# Designing a minibinder against an Enterococcus YhcH/YjgK/YiaL family protein

The target is a YhcH/YjgK/YiaL family protein from Enterococcus.

Target sequence: MLLTTSNDVMKLNAIQPQLKTISDFINNWQQEPWQFKEERLSDKVIVRLLSYKTDTFTNRSWEAHNHEIDLHFLLEGNERIYLADSSPLSAGEYHEEEDYYLLEGTSARYITLNSEPGKENFLLLWTQEAHKTGVQDMPIANTVKKMVFKIRN

Starting binder sequence: MEEEEEEEEELDEALELLRRKLAKLVEELKRYYEGGPDDGFDLYDLEDDFRDLMYLFAILEDNHDIDEDYVREFEDLVREFISLSEEIEEER

Co-folded model of the target and the binder:
């Protein structure tokens, strides 16, 4: 995984060329009423616009992908994302068409996405990285607004 | 000409970002080595971050010709990380 800021994320073009398409979308995005949206940006990139209230660790699910790389861009709120590189989690059935599988277990490792200026608001997740998103960082849940770019190289 | 300049600029930006992130990991290990861990220090988390940076650097090396000065500077940080990590593991 790579956790970074708005100032640094576009410096990764040499590593992930699809960031050019993503940057174009972000830079041209007009602030519209926030609703769930899924849009294909290219043959390799889909974006989802999401909003949800953060919840407890136990109420959120672990997932992983075999082929999909995800870039999370947090526009509003804060969110813990728990991470596990492998092994302590028990994987469920692989859903090939949607490219996901759920996992069960615990991990102490997490990062925090934060939408405040200058904070780390981008998270790049590689294939097969288990992640549990939408976890509240403090005792008080909040609403997040997030773009998730789904990348298939 | 414009494509070559853009590609070289993008490569330089990515290399500087990776170097800066690796230098931060080395700094965190040095802080632990000199003064002991603060609450929340986890060597396995730093080692996971290190492996991620090595993977990203390998992508750049496979797809680009990297200036030898950058490679040497990056490798010096890699050696420093490994050395400090091994010393911390020996004290555990």
């Amino acid at each position: 995984m790579l956790l970074t800021t708005s100032n640094d994320v576009m410096k990764l073009n040499a590593i992930q060329p699809q960031l050019k398409t993503i940057s174009d979308f972000i830079n041209n995005w007009q602030q519209e009423p926030w609703q769930f949206k899924e849009e294909r940006l290219s043959d390799k990139v889909i974006v989802r616009l999401l909003s949800y209230k953060t919840d407890t660790f136990t109420n959120r699910s672990w997932e992983a992908h075999n082929h999909e790389i995800d870039l999370h861009f947090l526009l509003e709120g804060n969110e813990r994302i728990y991470l596990a590189d492998s092994s302590p989690l028990s994987a469920g059935e692989y859903h090939e068409e949607e490219d996901y599988y759920l996992l069960e277990g615990t991990s102490a490792r997490y990062i925090t996405l934060n939408s405040e200026p200058g904070k780390e608001n981008f998270l790049l997740l590689w294939t097969q990285e288990a992640h549990k998103t939408g976890v509240q960082d403090m005792p008080i849940a909040n609403t997040v607004k997030k773009m998730v770019f789904k990348i298939r190289n | 000409m414009e494509e070559e300049e853009e590609e070289e600029e993008e490569l330089d930006e990515a290399l500087e970002l990776l170097r800066r992130k690796l230098a931060k990991l080395v700094e965190e290990l040095k802080r632990y080595y000199e003064g002991g861990p603060d609450d929340g220090f986890d060597l396995y988390d730093l080692e996971d971050d290190f492996r991620d940076l090595m993977y990203l650097f390998a992508i750049l090396e496979d797809n680009h010709d990297i200036d030898e000065d950058y490679v040497r500077e990056f490798e010096d940080l890699v050696r420093e990380f490994i050395s400090l990590s091994e010393e911390i593991e020996e004290e555990r």

Every structure and binding outcome here comes from prediction, with nothing measured in the laboratory.

## The two binder helices and the target's N-terminal region

What does E10S/E13D/L18P do to the starting design?

Result: The predicted effect is strongly negative. In the starting design, these residues of the binder's first helix all meet the target: E10 lies against N13 and forms a salt bridge with K20, E13 rests on K11, and L18 on I15. The candidate has no reliable predicted placement. Proline is the natural suspect, since it breaks a helix's backbone hydrogen bonding, but the shorter side chains at 10 and 13 may also contribute.

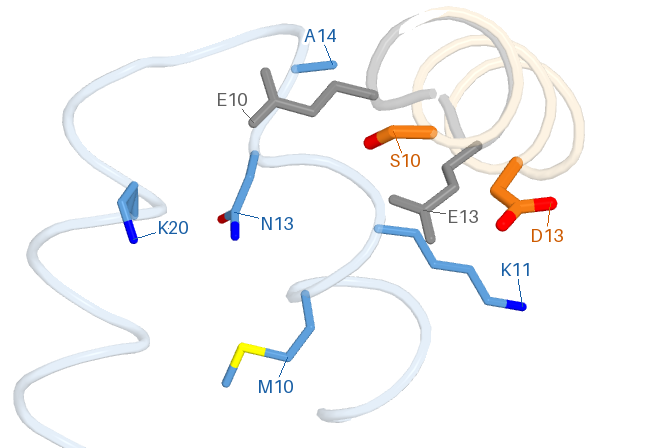
E10S and E13D near target K11, N13 and K20, with old side chains in gray, new ones in orange and target residues in blue. In every panel, a dashed line is a polar contact in that particular model; the text counts only contacts that most of the models share.

How does the starting design respond to L17H?

Result: This candidate is predicted to bind far more weakly. Binder L17 sits against target D8 and L12, and with histidine there the binder finds no convincing position. A flat, polar ring is probably a poor substitute for an aliphatic side chain beside the target's leucine.

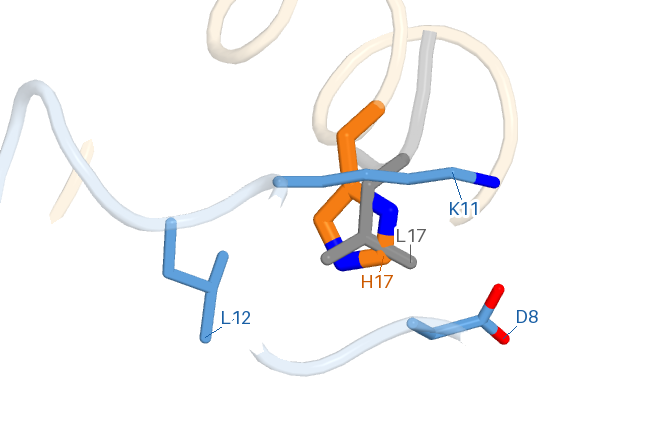
L17H beside target D8, K11 and L12.

What happens with I59R, in the binder's second helix?

Result: Predicted affinity is lower than for the starting design. Binder I59 is among the nonpolar residues gathered around target I15. The arginine version cannot be docked with confidence, plausibly because it brings a long, charged side chain into a hydrophobic cluster.

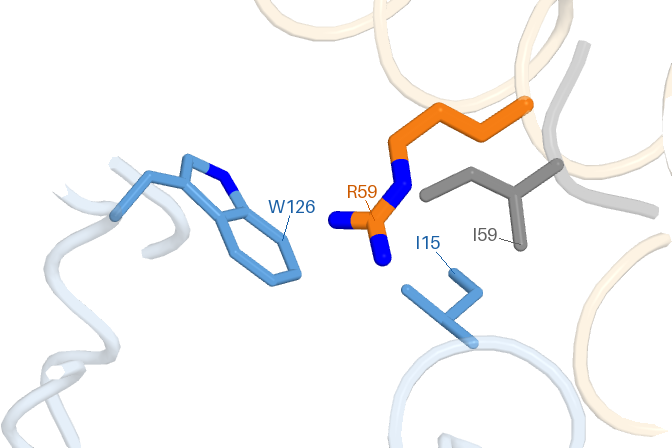
I59R with target I15 and W126.

How does E13M/H64E compare with the starting design?

Result: It is inferior by the score. Binder E13 lies against target K11, while H64, in the loop after the second helix, only grazes target A14. The candidate's binding arrangement is uncertain, so its contacts cannot explain the decline or assign it to either mutation. The starting sequence remains the best design so far.

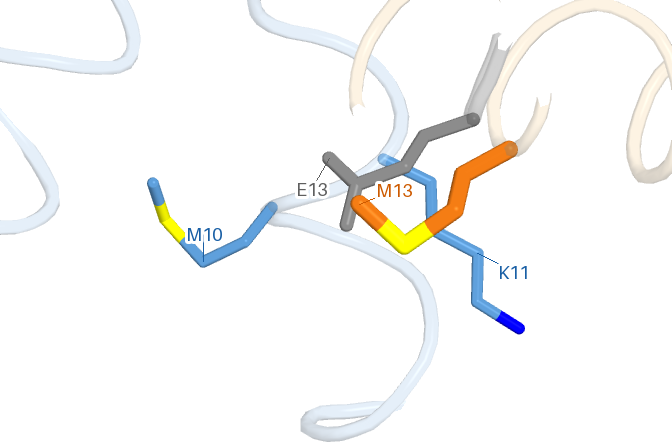
E13M next to target M10 and K11.

## Charged residues along the interface

What is the effect of D48Q, in the second helix?

Result: The predicted effect is positive, and D48Q is carried forward. Binder D48 forms a salt bridge with target R109 but also sits close to target D85, another negative charge. Neutral Q48 still rests against R109, and relief of the repulsion from D85 is a likely reason for the gain.

Nearby contacts adjust as well. Binder D52 takes over from D45 in pairing with target R109 and loses its hydrogen bond to the backbone of target M1, while binder I59 reaches target W126.

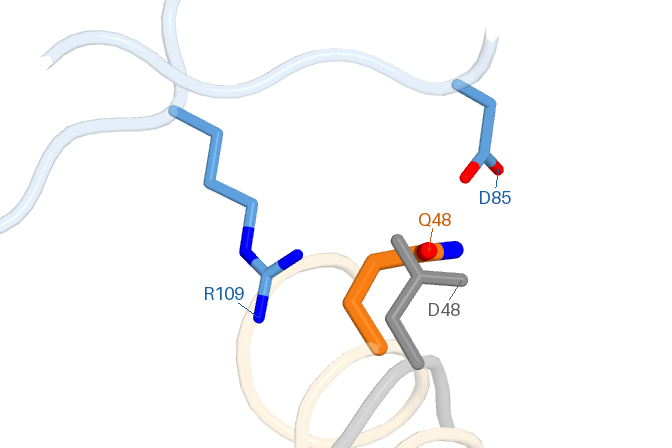
D48Q with target D85 and R109.

What does the charge reversal R20E do to the best design so far?

Result: Predicted affinity is essentially unchanged, and R20 stays. Binder R20 makes a salt bridge with target D8 but lies near the like charge of target K11, whereas E20 makes no lasting contact. Losing an attraction and a repulsion together may roughly cancel out.

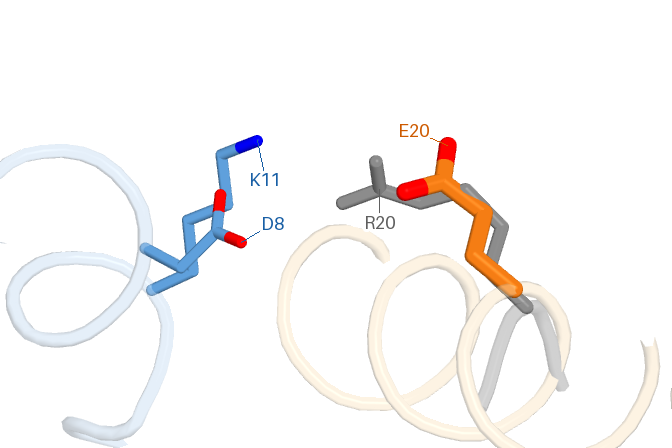
R20E near target D8 and K11.

How does the design fare with R51N/D52Y?

Result: The candidate is predicted to bind more weakly than the best design so far. Binder R51 forms a salt bridge with target D85, which N51 cannot maintain. Binder D52 touches target M1 and pairs with R109, though it lies near the negative E129. Y52 gives up that pairing and spreads across target M1, L2 and W126.

Binder Y44 and Y55 gain hydrogen bonds to target D85 and W126 respectively, but binder Q48 leaves target R109 and binder L56 leaves target L2. The new contacts apparently fail to repay the lost salt bridges and packing, though the two mutations cannot be judged separately.

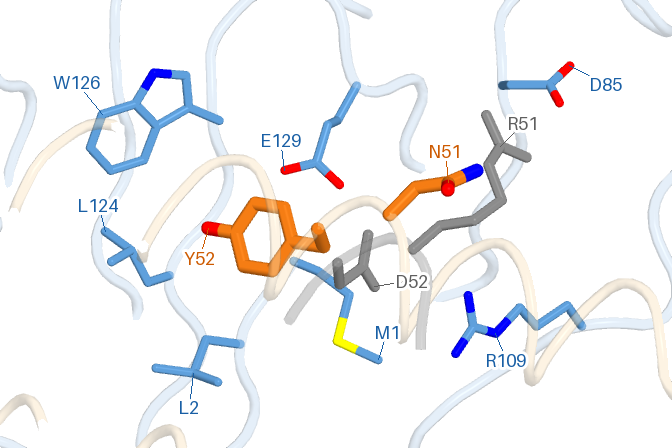
R51N and D52Y among target M1, L2, D85, R109, W126 and E129.

What comes of E13M/D52L?

Result: Predicted affinity is far lower, and the pair is set aside. Binder E13 had rested on target K11, and D52 had touched target M1 and paired with R109. Leucine cannot make that salt bridge, but without a dependable model of the complex, the cause stays open. E13M also appeared in an earlier weakened candidate and may share responsibility.

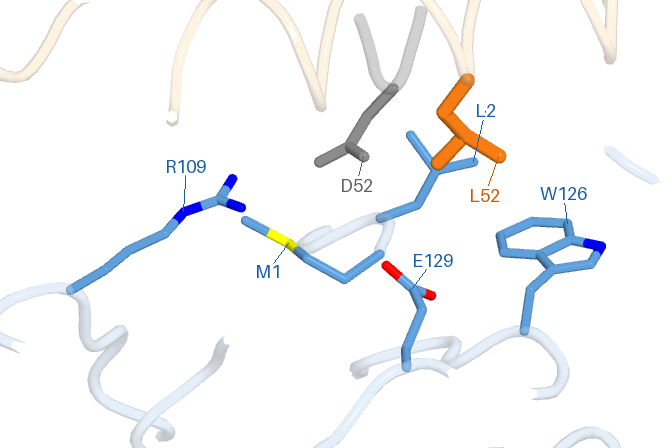
D52L surrounded by target M1, L2, R109, W126 and E129.

## Packing around the target's K11, L12, A14 and I15

Where does Y44N/L56M/H64Y leave the design?

Result: It is superior by the score and becomes the best design so far. Binder Y44 only brushes target D85, and N44 has no persistent contact. M56 touches the same target residues as L56, namely L2, I15 and W126, and its flexible chain may fit them more comfortably. In the binder's loop, H64 had been hydrogen bonding to the backbone of target A14, and Y64 packs against that residue instead.

Binder D45 regains its salt bridge with target R109, while D52 trades its own for a hydrogen bond to the backbone of target M1. Binder K21 loses a hydrogen bond to the backbone of target L3, and binder I59 loses touch with target W126. Better nonpolar packing is a reasonable explanation, but no single mutation can be credited.

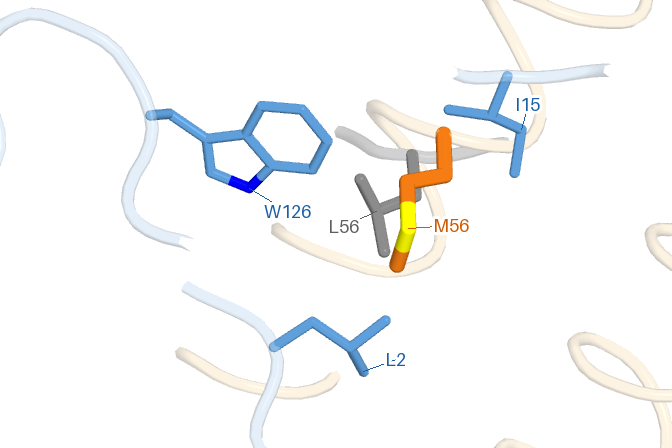
L56M against target L2, I15 and W126.

What follows from E13L/L17V, in the first helix?

Result: This candidate is predicted to bind more tightly, and both mutations are kept. Binder L13 lies against target K11 as E13 did, and leucine suits the hydrocarbon stretch of a lysine side chain. V17 retains the contacts of L17 with target D8 and L12 and adds K11.

Around them, binder E16 gains a salt bridge with target K11, and binder K21 gains a hydrogen bond to target T4 and a salt bridge with D8. The smaller valine may let the helix settle into a better position, although the gain belongs to the pair.

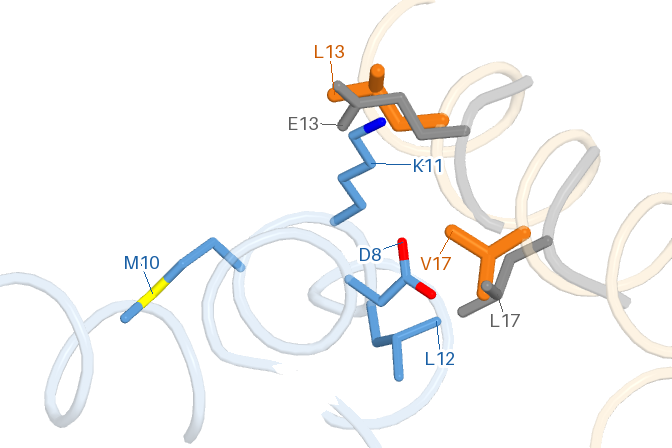
E13L and L17V alongside target D8, M10, K11 and L12.

How does the best design so far take V17L/Y64G/S85A?

Result: The candidate is far inferior by the score. Restoring leucine at binder position 17 preserves contact with target D8 and L12 but loses K11. G64 gives up the tyrosine's packing on target A14. Binder position 85, in the third helix, stays clear of the target as either serine or alanine.

Binder A14 loses both its backbone hydrogen bond with target K11 and its contact with I15, and binder E10 leaves target N13. New polar links, from binder K21 to target L3 and E120 and from binder N63 to target A14, seem not to compensate. This suggests that the first helix has shifted, but earlier designs accommodated L17, so leucine alone need not be the cause.

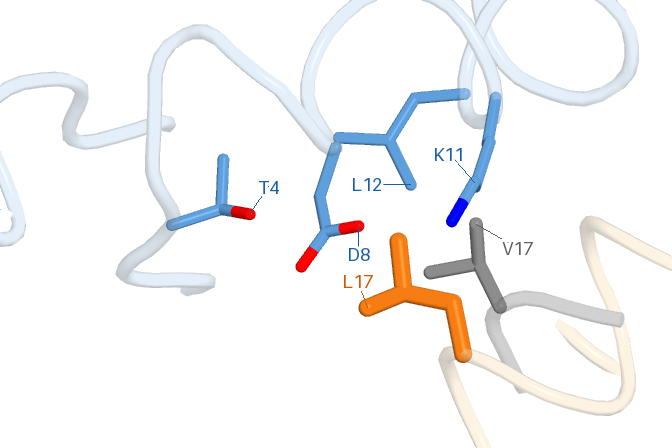
V17L with target T4, D8, K11 and L12.

## Residues around the hydrophobic patch and away from it

What does E10W/Q48K change?

Result: The predicted effect is large and negative, so neither mutation is kept. Binder E10 had lain against target N13, and Q48 against target R109. No trustworthy placement emerges for the candidate. Tryptophan may be too bulky at 10, and lysine at 48 could be repelled by R109, but neither idea is tested alone.

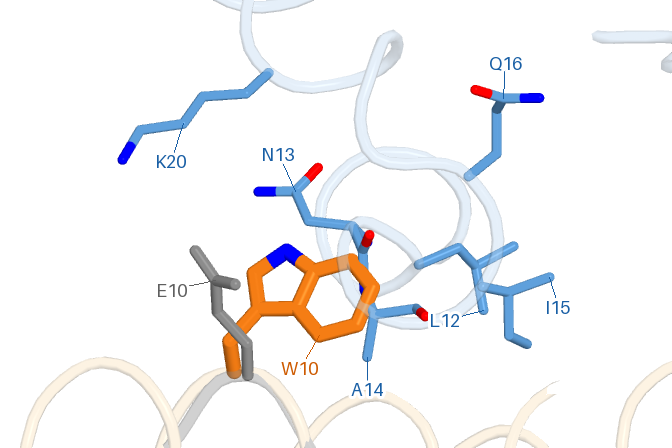
E10W near target N13, A14, I15 and K20, with the candidate laid onto the earlier design's pose.

What happens when L18V/D45S/D52G shortens three side chains?

Result: Predicted affinity is about level with the best design so far, which is retained. Binder L18 packs against target I15, D45 pairs with target R109, and D52 hydrogen bonds to the backbone of target M1. Each replacement makes only glancing contact with the same partner.

Meanwhile, binder A14 and M56 both pick up target L12. That packing, together with removal of the negative charge near target E129, may offset the losses. Evidently neither aspartate is indispensable in this setting.

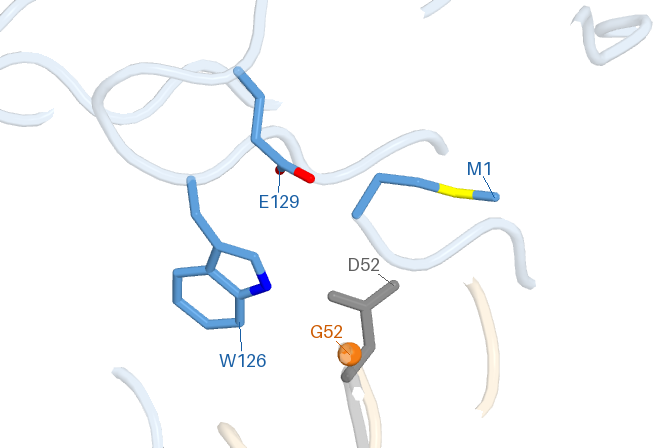
D52G near target M1, W126 and E129.

How does Y33K/D39P affect the design?

Result: The predicted effect is neutral, and the pair is not adopted. Binder position 33 lies in the first helix and 39 in the following loop, and neither engages the target before or after mutation. Loops generally accept proline more readily than helices do.

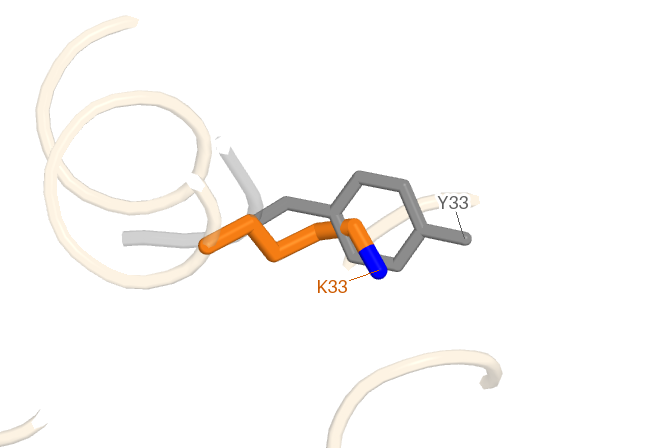
Y33K, with no target residue close enough to be drawn.

What about D42T, in the same binder loop?

Result: The candidate is comparable by the score, and D42 stays. Neither aspartate nor threonine holds a contact with the target, which probably explains why removing this charge matters so little.

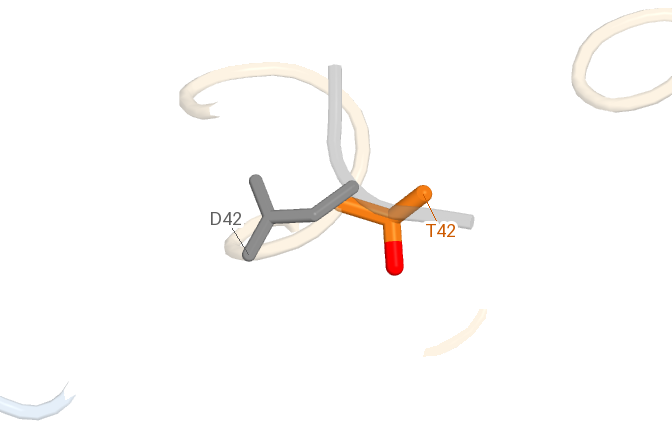
D42T, with no target residue near enough to appear.

What is the outcome of K21Q/D45N/L60K?

Result: The candidate is predicted to bind much more weakly than the best design so far and has no well-defined position on the target. Binder K21 had touched target L2, hydrogen bonded to T4 and paired with D8. Binder D45 had paired with target R109, and binder L60 had covered target A14 and I15.

Because D45S was tolerated in another combination, suspicion falls more on the lost charge at 21 and the lysine placed in the hydrophobic patch at 60. That remains an inference.

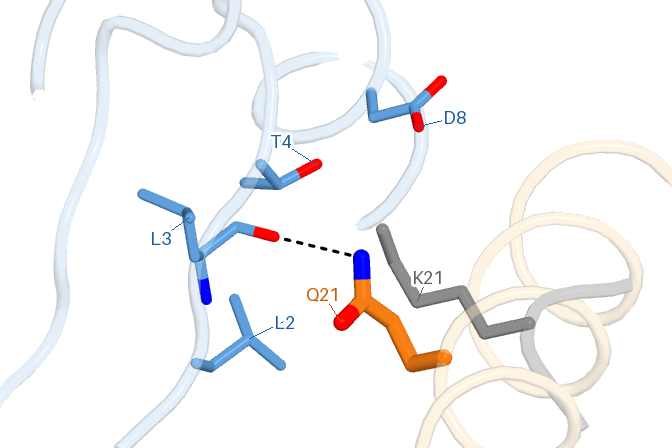
K21Q beside target L2, L3, T4 and D8.

## What this target wants from a binder

The best design overall carries E13L/L17V/Y44N/D48Q/L56M/H64Y. It is predicted to bind far more tightly than the starting design, with a confidently modelled interface.

Final binder sequence: MEEEEEEEEELDLALEVLRRKLAKLVEELKRYYEGGPDDGFDLNDLEQDFRDLMYMFAILEDNYDIDEDYVREFEDLVREFISLSEEIEEER

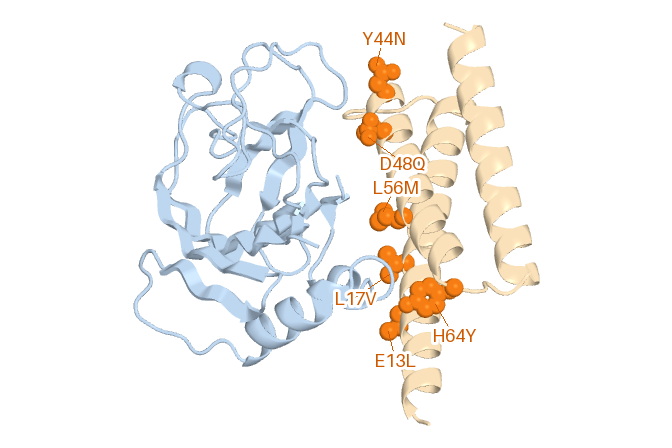
The whole final complex, with the target in pale blue, the binder in pale orange and side chains that differ from the start as orange spheres.

The predictions favor a nonpolar surface around target I15, supplied by binder A14, L18, M56, I59 and L60. Binder Y55 and M56 extend it to target W126, and Y64 covers target A14. Along the first helix, they favor L13 with a compact V17 against target K11 and L12, and room for binder A14 to hydrogen bond with K11 through the backbone.

Around this patch, the favored design pairs binder K21 with target D8, binder E16 with target K11, and acidic residues such as binder D49 with target R109. Neutral glutamine is preferred to aspartate at binder position 48, near target D85. Binder positions 20, 33, 39 and 42 appear tolerant, and 18, 45 and 52 accept smaller residues together.

The clearest things to avoid are histidine at binder position 17 and arginine at 59. Combined mutations also argue, less directly, against proline at 18, tryptophan at 10, methionine at 13, lysine at 48 or 60, and larger hydrophobic side chains at 52.